Covering a nonpolar patch is awkward when charged groups border it, because a binder must displace water from the one without stranding the others. This site, on a peptidyl-prolyl cis-trans isomerase from Peronosporaceae, posed that problem: its phenylalanines and small aliphatic residues lay among aspartates, with a basic N-terminal segment to one side.

Target sequence: MKRSLGNDNPIVFFDVSIGDKAAGRLLIELRADIVPKTAENFRRLCTGETKELRTGRRRHYARCPFHRVVKDQFCQSGDYAVRSRAHRPSLTRSSFIDENFILRHTGAGVLSMANAGPDSNTCQFYLHFAPQPSFDNKHVVFGFLVDAESFAVLDEMNAVATARGDPTQPVKIVRAGQVFPN

Starting minibinder, 74 residues long: MKLKMDPEVERIFEQHRPRFEPLLREAFGDLEDVTVDAERVRDIVVIVASKGDRSKSLVFNYDEKTGELTLIFA

Structure prediction before any mutation:
Amino acid sequence: MKRSLGNDNPIVFFDVSIGDKAAGRLLIELRADIVPKTAENFRRLCTGETKELRTGRRRHYARCPFHRVVKDQFCQSGDYAVRSRAHRPSLTRSSFIDENFILRHTGAGVLSMANAGPDSNTCQFYLHFAPQPSFDNKHVVFGFLVDAESFAVLDEMNAVATARGDPTQPVKIVRAGQVFPN
Amino acid sequence: MKLKMDPEVERIFEQHRPRFEPLLREAFGDLEDVTVDAERVRDIVVIVASKGDRSKSLVFNYDEKTGELTLIFA
Repeated sequence: MKRSLGNDNPIVFFDVSIGDKAAGRLLIELRADIVPKTAENFRRLCTGETKELRTGRRRHYARCPFHRVVKDQFCQSGDYAVRSRAHRPSLTRSSFIDENFILRHTGAGVLSMANAGPDSNTCQFYLHFAPQPSFDNKHVVFGFLVDAESFAVLDEMNAVATARGDPTQPVKIVRAGQVFPN
Repeated sequence: MKLKMDPEVERIFEQHRPRFEPLLREAFGDLEDVTVDAERVRDIVVIVASKGDRSKSLVFNYDEKTGELTLIFA
């Protein structure tokens, strides 16, 4: 797999299961060229390279469910934020500011941060099935899916989505990591 | 430039070539050794162009009724 040209943006992945079956890999470019702080936060959670100082527990997206999967709109995961008070001992450990709103929610395959209002980013994120212009200027866009397998997996996730957001089968990140840089 | 895609996707690519080529030239300069893989997944057209170990992904929404492409990411 090759990197995007004109930058050294990280490429990360999720291996996704739907029910008891492997659905495939989501391959994600993180726009560190536009939102370096937001991208780095997400990258570290994909690799699990940091640990909570007090517990030694890895801060990692692996085994996180997509707890909301809303038909033809978006899915949401990264529920590490509720448990993440322990992954940093400082006062900034659970949230950070909205870095900018340069990137827009233009269509399927866009990733943006979930939050509880202005400047409250932690670990949870959206992966969109469709354009979400109502999220523009409210949720920081930081990445997007970059290959056809990713969009095939995304389509399978939408196939188990519901209007209320409770998927008909569990959707989970089985593994997460980094493809680029090596 | 070498195209690696199904005929249906190739038709979409060729119909919209004036939109793609400037983006690819911005990324690669000349297109002589560029390979373009493209695939359609429902309403999404994913174009991955590569030259050596470098690549560029372009992702569009495709409206089959109108034939229009709308840029999602480049």

Every structure and every verdict on binding here came from computation, with no experiment behind it.

In the starting model, binder V41, I44, V46 and V59 gathered around F151 on a target helix, while binder R42 formed a salt bridge with target D155. The binder's fourth strand paired with the target's N-terminal segment, and its fifth lay against target T106, G107 and F144. Each mutant was made from the best design so far, called the parent, and compared with it.

Introduced into the binder, V46Y, S55A and F73M severely compromised the predicted affinity. In the parent, V46 lay against target D147 and F151, S55 paired with the backbone of target R3 and L5, and F73 met target F144. The mutant could not be placed reliably. Tyrosine may have been too bulky at position 46, but the three effects could not be separated.

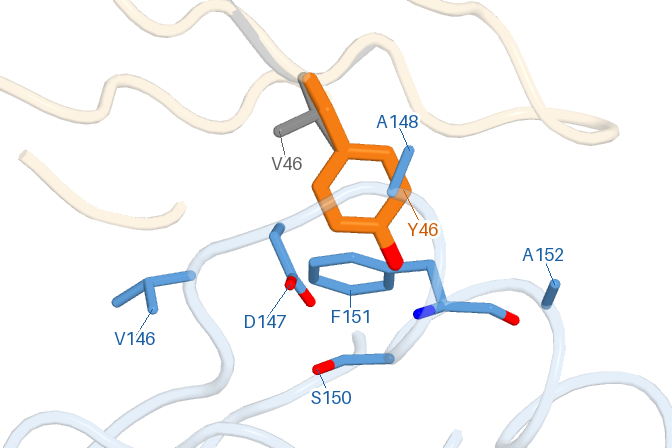
V46Y overlaid on the parent's pose near target D147 and F151, with the old side chain gray, the new one orange and target residues blue. Each close-up shows one of several predicted models, with close polar atoms joined by dashes; the text counts only contacts that most of the models share.

The complex with the binder bearing I44V was predicted to be far tighter. Isoleucine had touched target A108 and F151, whereas valine, one carbon smaller, kept only F151. Meanwhile, binder F73 gained contact with target L145 and V146. Trimming the side chain may have let the sheet settle more comfortably on the target. This mutant became the parent.

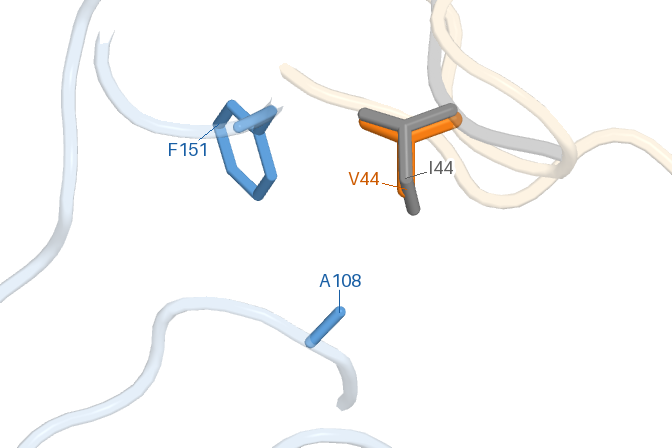
I44V beside target A108 and F151.

With S55T in place, modelled binding stayed about level, and the parent was retained. Threonine preserved the fourth strand's contact with target K2 and its backbone pairing with R3 and L5. It added a hydrogen bond to the R3 backbone, and binder V46 reached target A148, but these extra contacts brought no clear benefit.

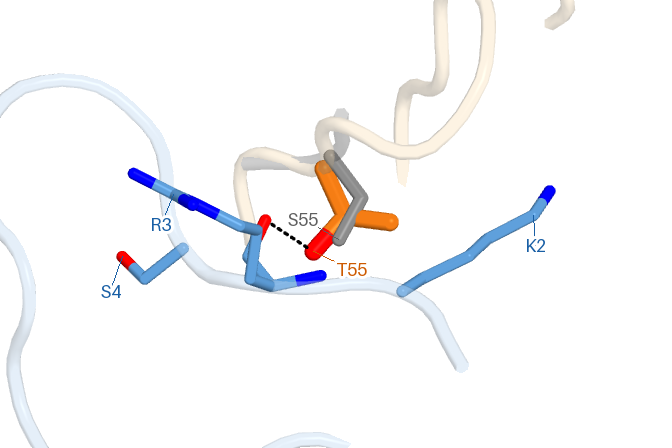
S55T beside target K2, R3 and S4.

Together, E39R, V48I and L71F gave a lower predicted affinity. Arginine touched target A148 as glutamate had, I48 rested on target D147 where valine had only grazed V146, and position 71 still scarcely reached target T106. Binder F73 lost target L145. That loss or the charge reversal may have mattered, though no change was isolated.

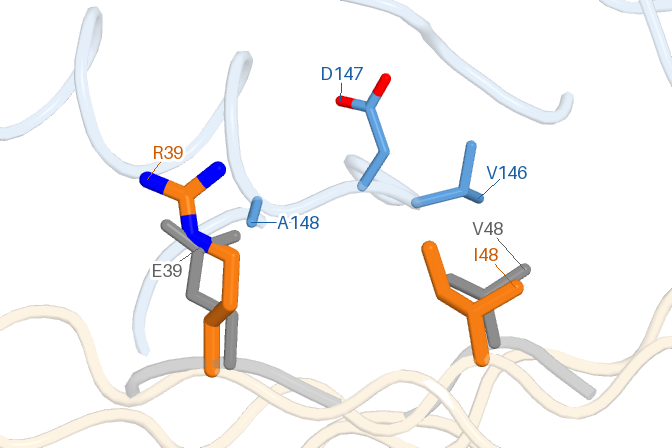
V48I and E39R near target V146, D147 and A148.

The binder bearing A27K, R54K and F73M was expected to form a much looser complex. In the parent, A27 grazed target L5, R54 lay against it, and F73 spanned target F144, L145 and V146. No dependable arrangement emerged for the mutant. F73M had now appeared in two heavy losses, suggesting that the flat ring mattered, although other changes accompanied it both times.

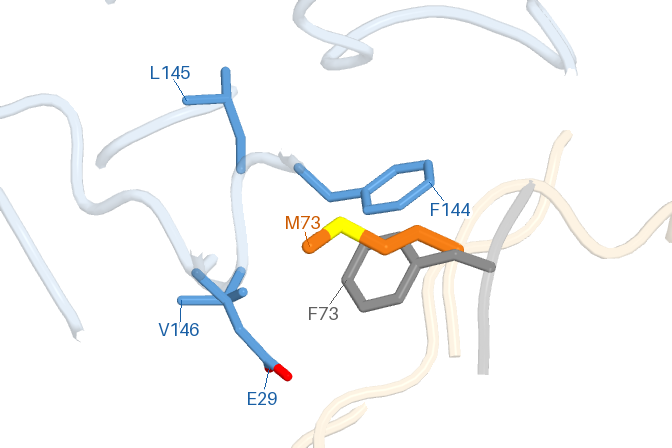
F73M overlaid on the parent's pose near target F144, L145 and V146.

With E39L alone, computed binding fell sharply. Both side chains touched target A148 from the second strand, while binder V41 gained target D155 and binder F73 again lost target L145. These small differences did not explain so large a drop. Glutamate may simply have suited a partly exposed position better than a hydrocarbon did.

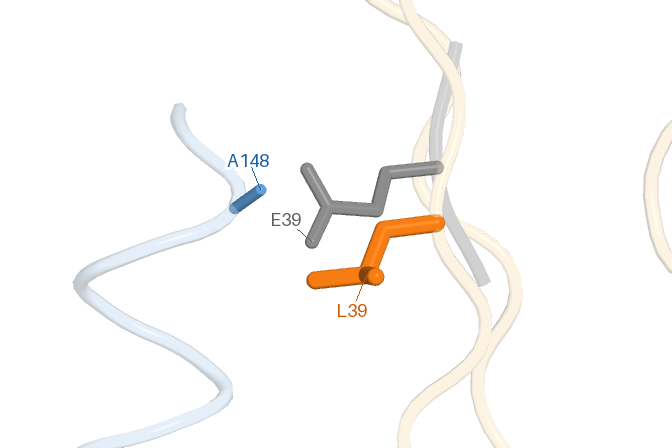
E39L beside target A148.

Introducing D6S, D37S and S55T improved the predicted affinity. Positions 6 and 37 had no lasting contact with the target before or after, and T55 again added a hydrogen bond to the backbone of target R3. Since S55T alone had been neutral, removing one or both aspartates probably contributed, perhaps through overall charge or the binder's own conformation. All three changes were carried forward.

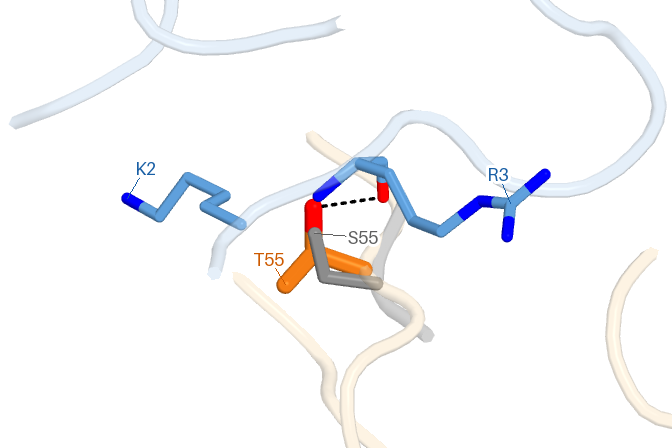
S55T beside target K2 and R3.

The complex carrying binder changes V41T, V46D and V59T was predicted to be far looser than the new parent's. All three valines had touched target F151, and V46 also met target D147. The mutant had no reliable placement. Polar groups are costly to bury against a phenyl ring, and an aspartate beside D147 could have added repulsion.

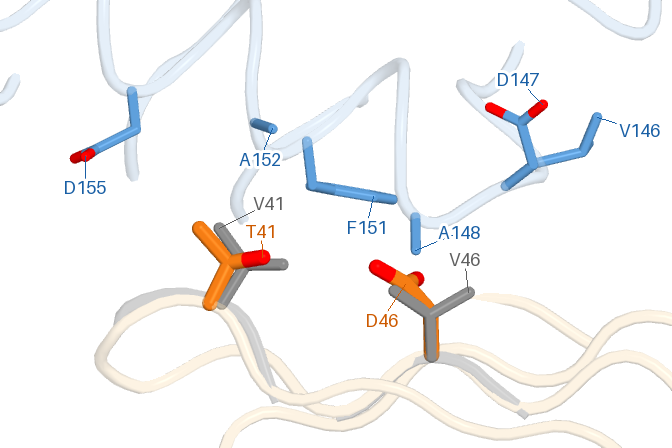
V46D and V41T overlaid on the parent's pose near target D147, F151 and D155.

With V46T, D53N and L71M in place, predicted binding dropped steeply. The parent's V46 covered target D147 and F151, its loop residue D53 made a backbone hydrogen bond with target R3, and L71 only brushed target T106. The new contacts were uncertain. Threonine resembles valine in shape but trades a methyl for a hydroxyl, so polarity beside F151 was a plausible, unproven cause.

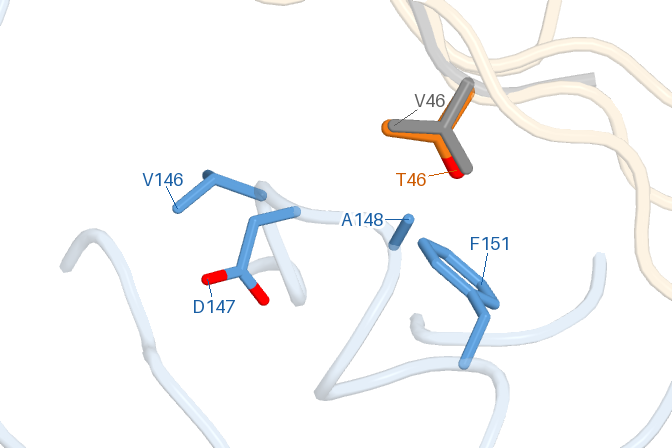
V46T overlaid on the parent's pose near target D147 and F151.

The changes R42E, T55I and F73I greatly weakened the computed affinity. Binder R42 had paired with target D155, T55 had hydrogen-bonded to the N-terminal segment, and F73 had touched target R31 and F144. No trustworthy complex resulted. Glutamate would have faced a like charge at D155, though losing the hydroxyl or the aromatic ring could also have hurt.

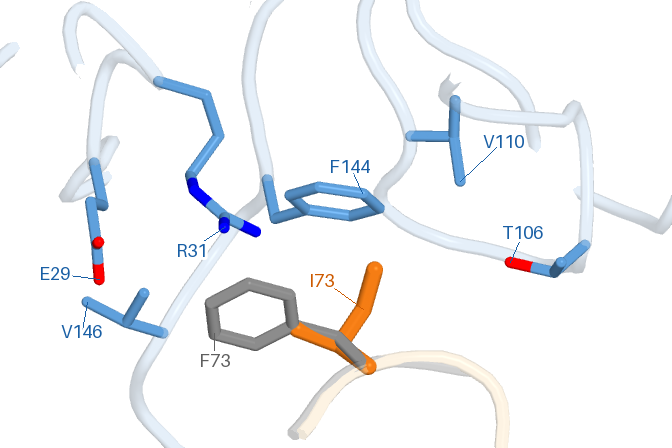
F73I overlaid on the parent's pose near target R31 and F144.

The binder bearing A27E, T55V and V59I was modelled as forming a much looser complex. It shifted on the target: I59 still touched target F151, but E27 had no steady partner, V55 lost the pairing with target R3 and L5, and binder F28 and R54 let go of L5. Release of the N-terminal segment probably explained the loss, though which change triggered it was unclear.

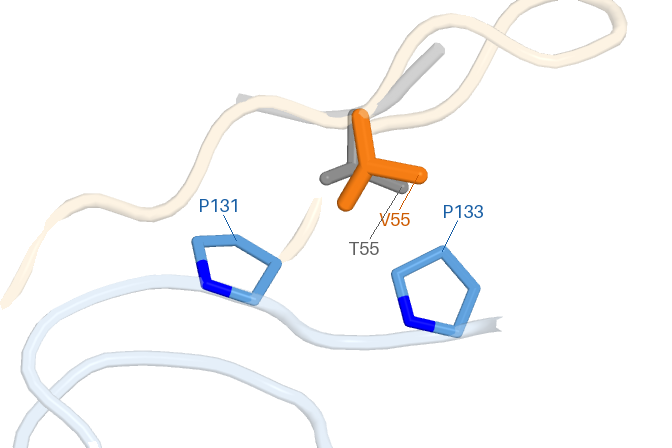
T55V near target P131 and P133, with the parent overlaid on the mutant's pose.

With V44L alone, predicted binding fell a long way. Valine had rested on target F151, and the leucine mutant could not be positioned with confidence. Both leucine and isoleucine had now fared much worse than valine, which suggested that space here was tight and that being nonpolar was not enough.

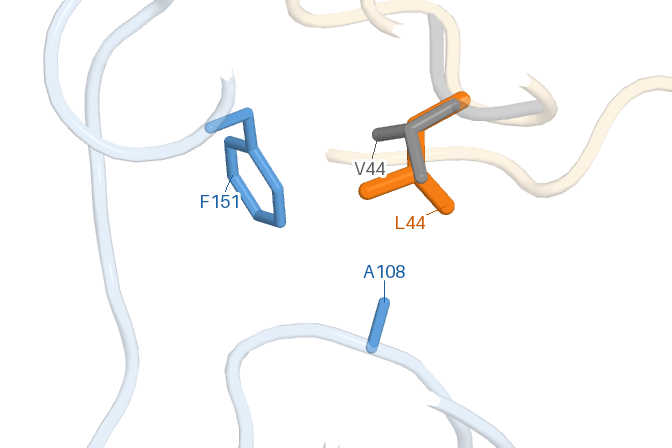
V44L overlaid on the parent's pose near target A108 and F151.

Introduced together, Q15R, R54L and T55M raised the predicted affinity. Binder R54 had touched target L5 while holding its positive charge near target R3; leucine lay against both without that repulsion. M55 gave up threonine's extra hydrogen bond but kept the backbone pairing and the contact with target K2, and it reached target V146. Position 15 stayed clear of the interface. Charge relief and longer reach were both plausible contributors, and the mutant became the parent.

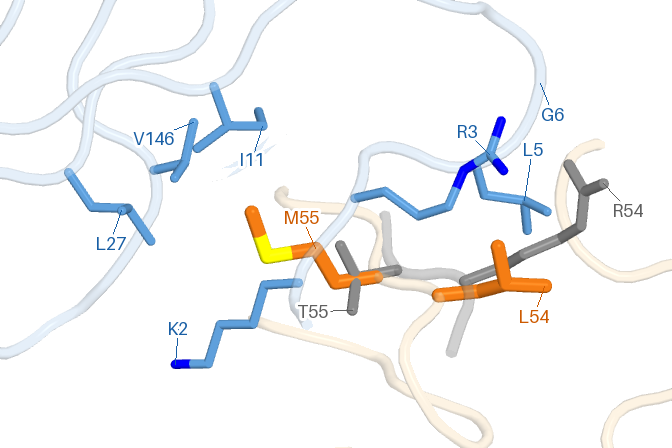
T55M and R54L near target K2, R3, L5 and V146.

The complex with the binder bearing E39Q, V44L and V48E was expected to be far looser. Q39 kept target A148, L44 touched target A108 as well as F151, and E48, still against target D147, added a salt bridge to target K2 and a hydrogen bond to the A148 backbone. However, binder N61 lost its hydrogen bond to target T106. V44L, already harmful alone, was the likeliest cause.

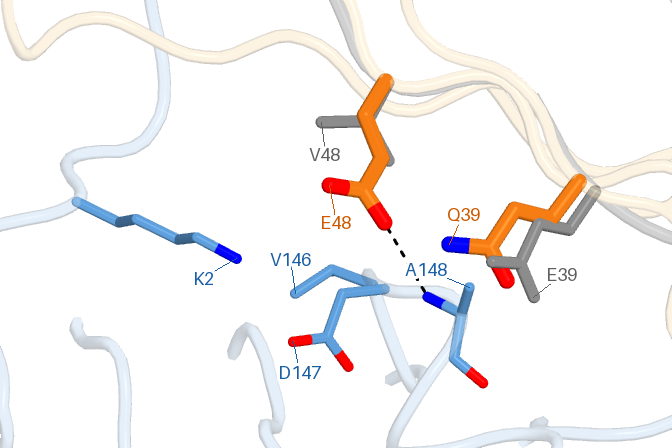
V48E and E39Q near target K2, D147 and A148.

With M5F, D53S and N61L in place, modelled binding declined sharply. Binder D53 and N61 had hydrogen-bonded to the backbones of target R3 and T106, respectively, while M5 had no steady partner. The mutant shifted, and none of the new residues held a contact. Leucine cannot replace the hydrogen bond of an asparagine side chain, which may have contributed.

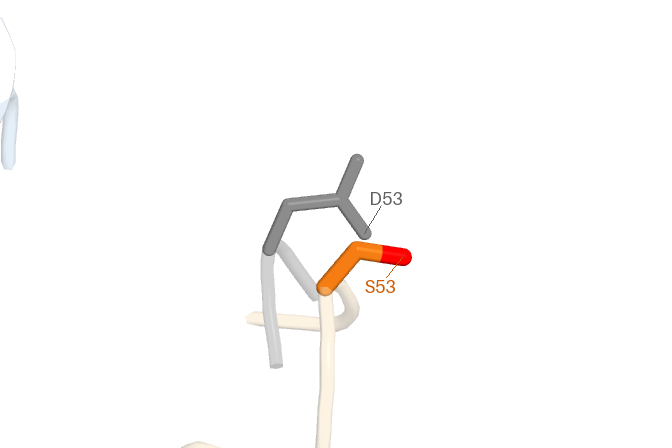
D53S with the parent overlaid on the mutant's pose and no target residue near enough to draw.

Introducing F28Y, D53L and L54Y roughly conserved the predicted affinity, so the parent stayed. Y28 still touched target L5, and Y54 still met target R3 and L5. L53 no longer lay against R3 but retained the backbone hydrogen bond to it. This region seemed to tolerate different side chains when the backbone pairing survived.

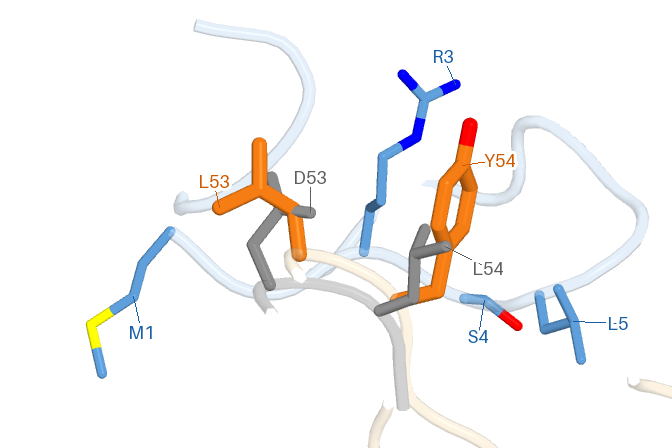
L54Y and D53L near target M1, R3, S4 and L5.

The binder bearing A27R, L54Q and V59Y was predicted to form a far looser complex. In the parent, A27 and L54 touched target L5, L54 also met target R3, and V59 sat against target F151. The mutant's placement was unresolved. Tyrosine may have crowded F151, or the more polar residues may have covered L5 poorly.

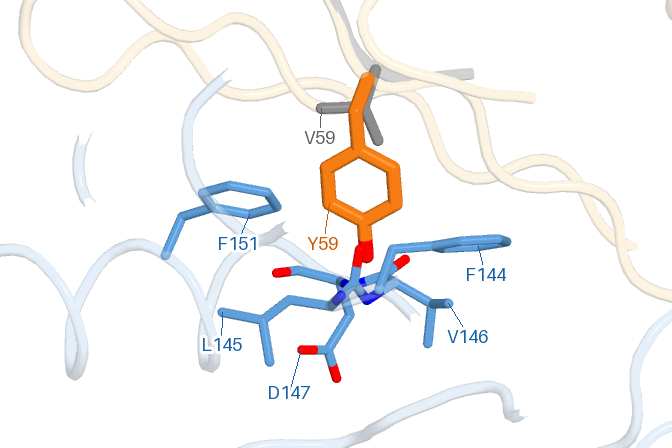
V59Y overlaid on the parent's pose near target F144, V146 and F151.

The best design overall carried D6S, Q15R, D37S, I44V, R54L and S55M, the last by way of threonine. It was predicted to bind far better than the starting design, and its interface was modelled with confidence.

Final sequence: MKLKMSPEVERIFERHRPRFEPLLREAFGDLEDVTVSAERVRDVVVIVASKGDLMKSLVFNYDEKTGELTLIFA

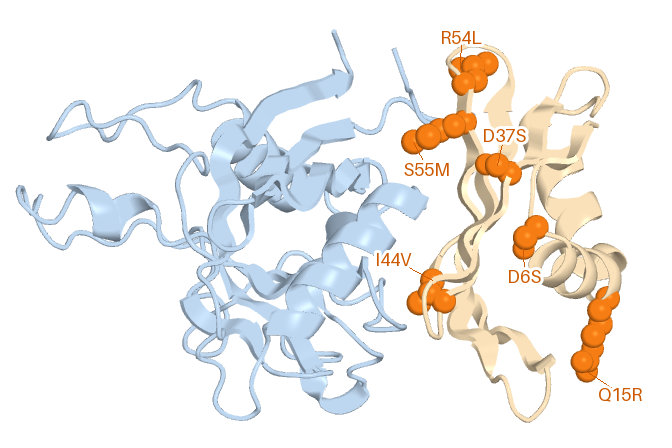
The final complex, with the target pale blue, the binder pale orange and side chains that differ from the start as orange spheres.

The predictions favored compact nonpolar side chains around target F151, with valine at binder positions 41, 44, 46 and 59. The evidence was cleanest at 44, but every mutant with larger or more polar residues in this cluster fared much worse. Along the target's N-terminal segment, they favored intact backbone pairing through binder positions 53 and 55, with leucine or tyrosine at 54 beside target R3 and L5, and a methionine at 55 that reached target V146.

Around the rim, the favored designs kept binder E39 at target A148, R42 at target D155, F73 at target F144, and the hydrogen bonds from binder N61 and I72 to target T106, although of these only E39 was tested alone. The predictions argued against leucine at 39, like charges facing across the interface, and any change that crowded target F151 or released the N-terminal segment.